# Editing a nanobody against a GntR family regulator

The starting design was a nanobody of 115 residues, modelled with its CDR2 loop lying against a largely nonpolar patch on a GntR family transcriptional regulator from Pseudomonadota. All structures and binding outcomes here were predicted by computer, and none was measured.

Target sequence, possibly a single domain of the protein: MTGDARPIFRQIVDGIRKEIASGTLPTGSKLPSVRGLAMQLTINANTVAKAYNELTDLGLVESKKGLGLFVTQQQCTLSEEERTQKLEQATDDFINEIISLGFSHREIIEHVQGQLQTINKQDKER

Starting nanobody sequence: EVQLVESGGGLVQAGESLRLSCAASGSSISDNAVGWYRQPPGKQREGVAAITHFGLKIYAESVKGRFAISKANAKNTVYLQMNSLRPEDTAVYYCKVVKDDVLYWGQGTQVTVSS

Residues are numbered sequentially along each chain, without an antibody numbering scheme.

In CDR2, T52, I58 and A50 gathered around target L41. Binder F54 lay against target L25 and P32, binder L56 covered target I12, G15 and L37, and binder Y59 made a backbone hydrogen bond to target Q11. From CDR1, A33 rested on target Q40, while framework Y37 and CDR3 K96 hydrogen-bonded to target T42. Elsewhere in the framework, K71 paired its backbone with that of target R126, and K64 sat near the like charge of target R6.

Each mutant carried edits to the nanobody and was compared with the baseline, meaning the best design up to that point.

## H to S at position 53 and L to W at position 103

Predicted binding was stronger with H to S at position 53 in CDR2 and L to W at position 103 in CDR3. Neither original residue had touched the target consistently. S53 now hydrogen-bonded to target Q40, including through the backbone, while W103 lay against target M39 and hydrogen-bonded to its backbone. Serine offers a hydroxyl in little space, and tryptophan combines a broad nonpolar face with a hydrogen bond donor.

The pose also shifted. Binder T52 reached target L37, F54 reached target I16 and I58 reached target I8, while L56 left target I12 and L37. The gain could not be assigned to either edit alone, and both entered the baseline.

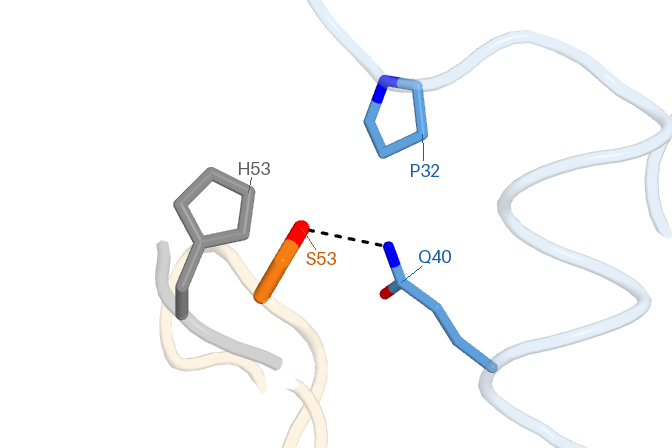
H to S at position 53 near target P32 and Q40, with the old side chain in gray, the new one in orange and target residues in blue. Each close-up shows one of several predicted models, with close polar atoms joined by dashes; the text counts only contacts that most of the models share.

## I to P at position 58

Changing I to P at position 58 in CDR2 gave a predicted loss. Isoleucine had spanned target I8, Q11, I12 and L41, but proline retained only L41, and the pose moved. Its ring folds back onto the backbone and was probably too short to bridge these helical residues. I58 stayed.

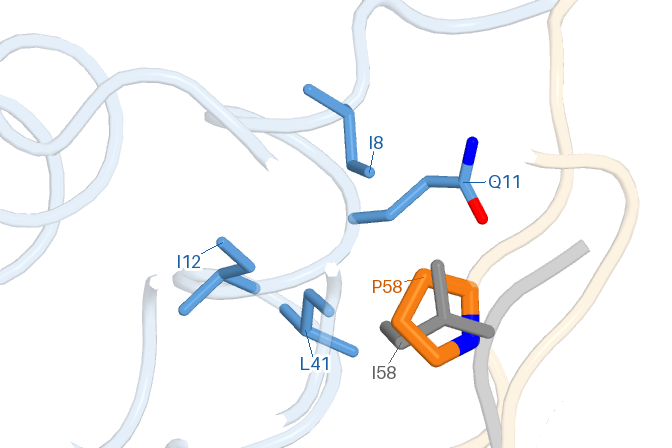
I to P at position 58, with target I8, Q11, I12 and L41.

## F to Y at position 54

The edit of F to Y at position 54 in CDR2 made predicted binding far weaker, and the mutant could not be placed reliably on the target. Phenylalanine had sat among target I16, L25, P32 and L37, all nonpolar. Tyrosine adds only a hydroxyl, but that group may have found neither room nor a hydrogen bond partner there. F54 was retained.

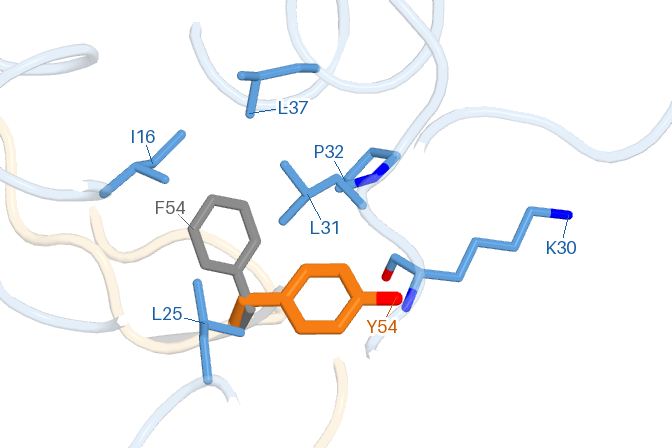
F to Y at position 54, overlaid on the baseline pose, with target I16, L25, K30, L31, P32 and L37.

## I to F at position 58

A large predicted loss followed I to F at position 58, with no dependable pose. Phenylalanine is hydrophobic like isoleucine, but its rigid ring was plausibly too bulky for the space among target I8, Q11, I12 and L41. Together with the proline mutant, this suggested that size and shape both mattered. The baseline kept isoleucine.

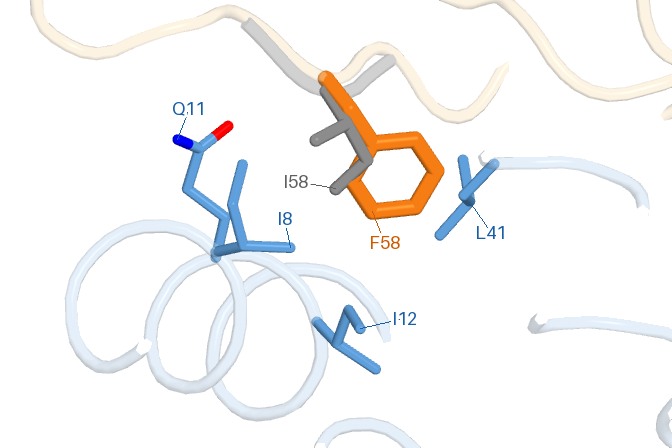
I to F at position 58, overlaid on the baseline pose, with target I8, Q11, I12 and L41.

## A to S at position 33 and L to F at position 56

Pairing A to S at position 33 in CDR1 with L to F at position 56 in CDR2 weakened predicted binding greatly and left the pose uncertain. Binder A33 had contacted target Q40, and L56 had rested on target G15. Both replacements were larger, and serine added polarity, so either could have disturbed a close fit. Neither was kept.

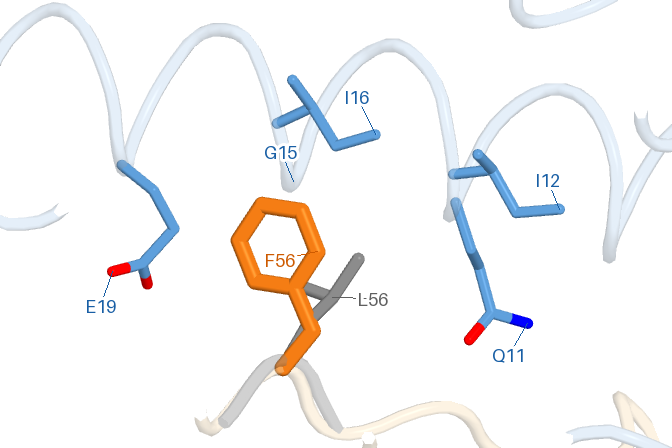
L to F at position 56, overlaid on the baseline pose, with target Q11, I12, G15, I16 and E19.

## L to T at position 56

With L to T at position 56, predicted binding was weaker. Threonine still touched target G15, but binder W103 lost its hydrogen bond to the backbone of target M39. Glycine leaves a shallow hollow on a helix, which leucine may have covered better than a shorter residue that branches next to the backbone. Leucine remained.

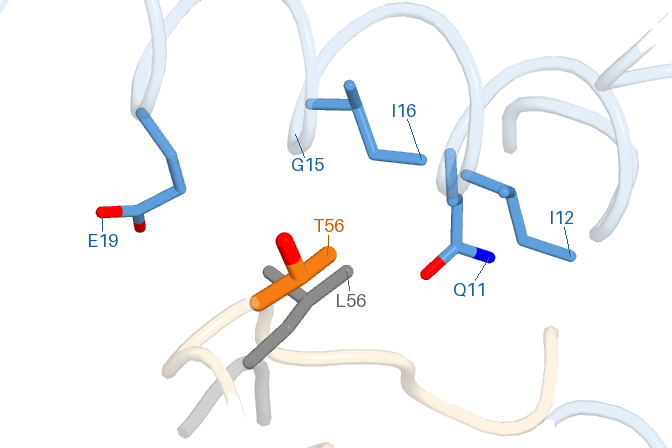
L to T at position 56, with target Q11, I12, G15, I16 and E19.

## D to F at position 101

The edit of D to F at position 101 in CDR3 brought a predicted gain. Aspartate had only grazed target M39, whereas phenylalanine settled against it. Methionine's flexible, nonpolar side chain generally suits an aromatic ring better than a carboxylate, which likely contributed. Contacts also appeared between binder F54 and target L31, binder L56 and target E19, and binder I58 and target M1. This mutant became the baseline.

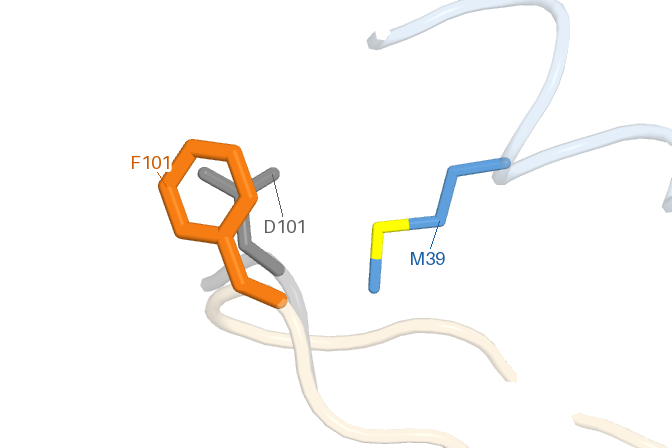
D to F at position 101, with target M39.

## N to L at position 32

Predicted binding grew stronger with N to L at position 32 in CDR1. Neither residue made a lasting contact with the target, so the contacts did not explain the gain. An effect on the loop's own shape was possible but unproven. L32 was carried forward.

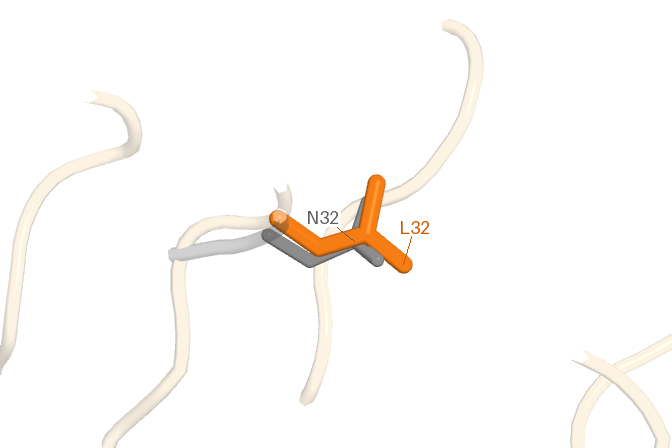
N to L at position 32, with no target residue close enough to be drawn.

## A to V at position 33

Changing A to V at position 33 caused a large predicted loss, and no trustworthy pose emerged. Alanine's lone methyl group had already reached target Q40, so valine's branches probably crowded it. Unlike the earlier serine edit, this one isolated the position and showed its sensitivity. A33 stayed.

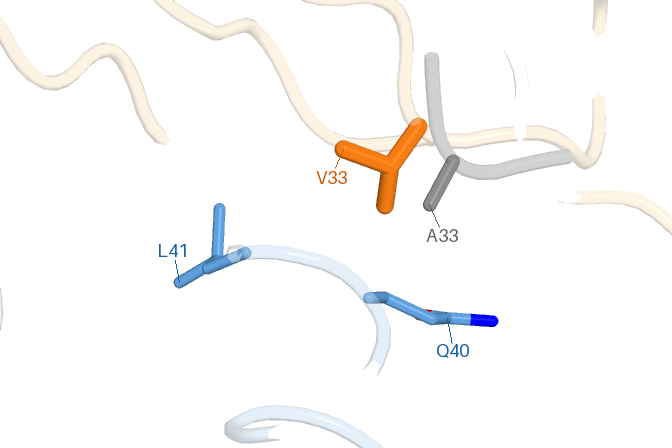
A to V at position 33, with target Q40 and L41.

## S to N at position 53

For S to N at position 53, predicted binding was much weaker. Asparagine preserved the backbone hydrogen bond to target Q40, but serine's other bond to that residue gave way to simple packing. Binder L56 also lost touch with target E19. Polarity alone seemed insufficient, perhaps because the longer amide could not reproduce the hydroxyl's geometry. Serine was kept.

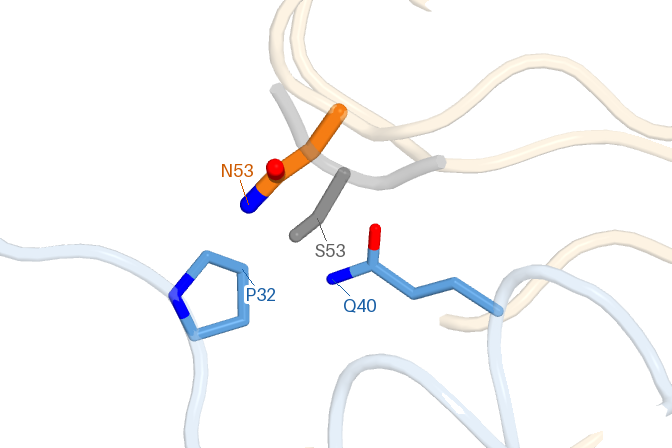
S to N at position 53, with target P32 and Q40.

## L to I at position 56

The edit of L to I at position 56 produced a large predicted loss. Isoleucine retained target G15 and E19 and even added I16, so the contacts did not account for the result. Like threonine, it branches next to the backbone, which may have suited this loop poorly. An added contact was no guarantee of a better design, and L56 remained.

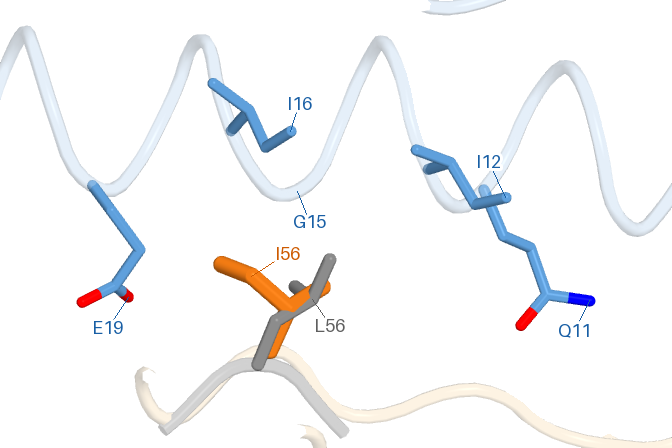
L to I at position 56, with target Q11, I12, G15, I16 and E19.

## A to V at position 50 and F to H at position 101

Predicted binding was essentially unchanged by A to V at position 50 in CDR2 together with F to H at position 101. Alanine had only brushed target L41, while valine contacted both L41 and M1. Histidine kept the ring contact with target M39, which binder V98 now also reached. Both edits may have been neutral, or their effects may have cancelled. The baseline stood.

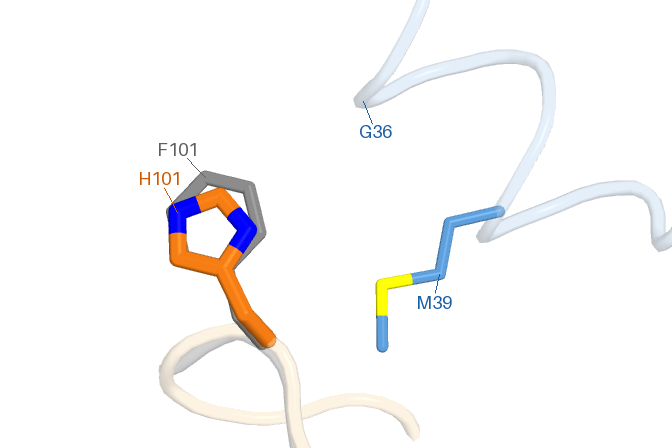
F to H at position 101, with target G36 and M39.

## S to I at position 53

With S to I at position 53, predicted binding fell sharply and the nanobody had no reliable placement. Isoleucine's side chain cannot hydrogen-bond to target Q40, and it needs more room. Histidine, asparagine and isoleucine had now all appeared here in designs that fared worse than their serine counterparts, consistent with a tight polar site. S53 was retained.

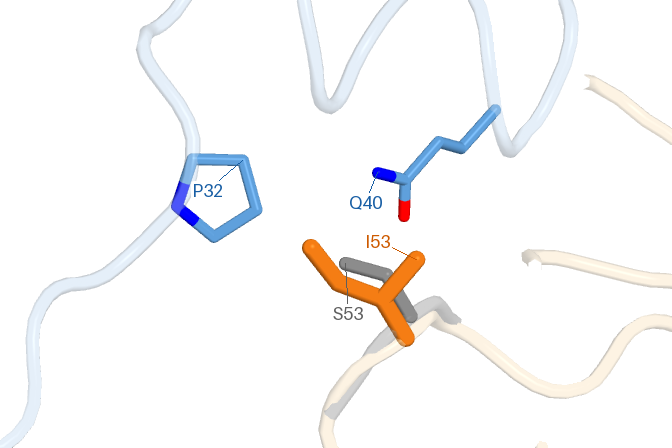
S to I at position 53, overlaid on the baseline pose, with target P32 and Q40.

## T to W at position 52 and V to Y at position 98

A large predicted loss came from T to W at position 52 in CDR2 combined with V to Y at position 98 in CDR3, and the pose was unresolved. Threonine had fitted against target L37 and L41, while valine had lightly touched target M39 and Q40. Either large ring could have crowded that helix, so the cause remained ambiguous. Both edits were dropped.

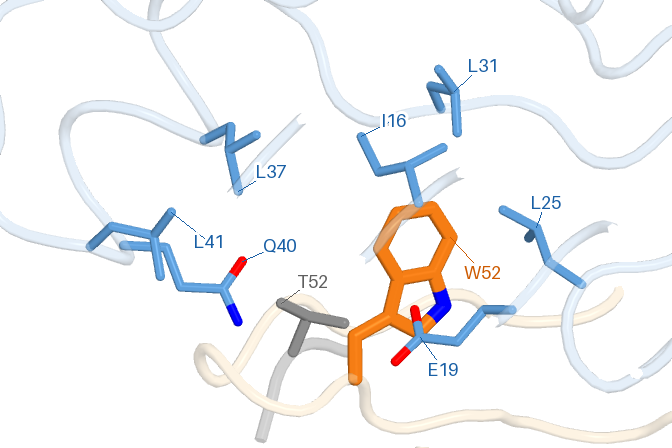
T to W at position 52, with target I16, E19, L25, L31, L37, Q40 and L41.

## A to R at position 33 and L to E at position 56

Predicted binding was far weaker with A to R at position 33 and L to E at position 56, and no convincing pose was found. Arginine demanded much more space than alanine beside target Q40. Glutamate replaced a leucine that had touched target G15 and E19, risking repulsion from the latter. Either could have been responsible, and neither was adopted.

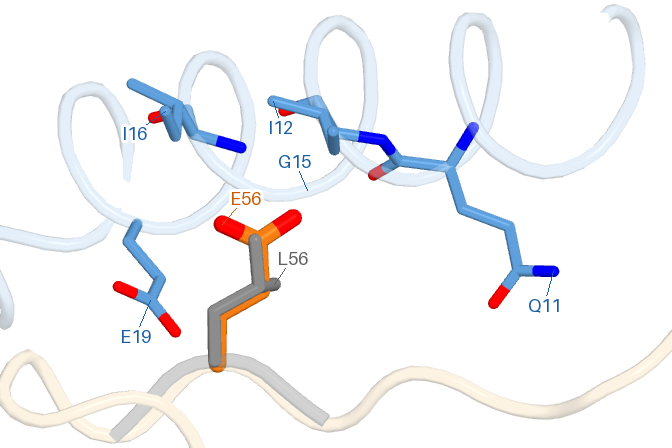
L to E at position 56, overlaid on the baseline pose, with target Q11, I12, G15, I16 and E19.

## The final design and what the target favored

The best design carried N to L at position 32, H to S at position 53, D to F at position 101 and L to W at position 103. Its predicted binding was far stronger than that of the starting design, although the modelled interface was only moderately certain.

Final nanobody sequence: EVQLVESGGGLVQAGESLRLSCAASGSSISDLAVGWYRQPPGKQREGVAAITSFGLKIYAESVKGRFAISKANAKNTVYLQMNSLRPEDTAVYYCKVVKDFVWYWGQGTQVTVSS

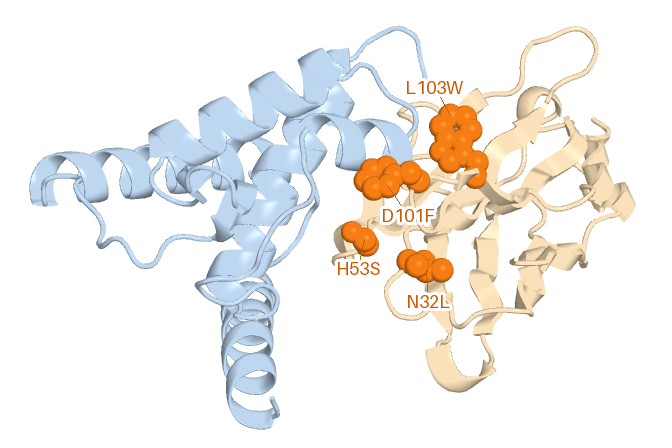
The whole final complex, with the target in pale blue, the nanobody in pale orange and side chains that differ from the start as orange spheres.

The predictions favored a closely fitted, nonpolar CDR2 surface. Binder F54 met target I16, L25, L31 and P32, L56 covered target G15 beside E19, and I58 bridged target I8, Q11, I12 and L41, with compact T52 against target L37 and L41. Target Q40 was best served by small residues, alanine at binder position 33 and serine at 53. Around target M39, the favored design offered aromatic rings at positions 101 and 103. Hydrogen bonds from binder Y37 and K96 to target T42, from K96 to the backbone of target M39, and from Y59 to target Q11 completed the fit. Leucine was also preferred to asparagine at position 32, for no evident reason.

The predictions argued against extra bulk at binder positions 33 and 53, a ring hydroxyl at 54, branching next to the backbone at 56, and proline or phenylalanine at 58. At these positions, even chemically similar replacements could bring large predicted losses.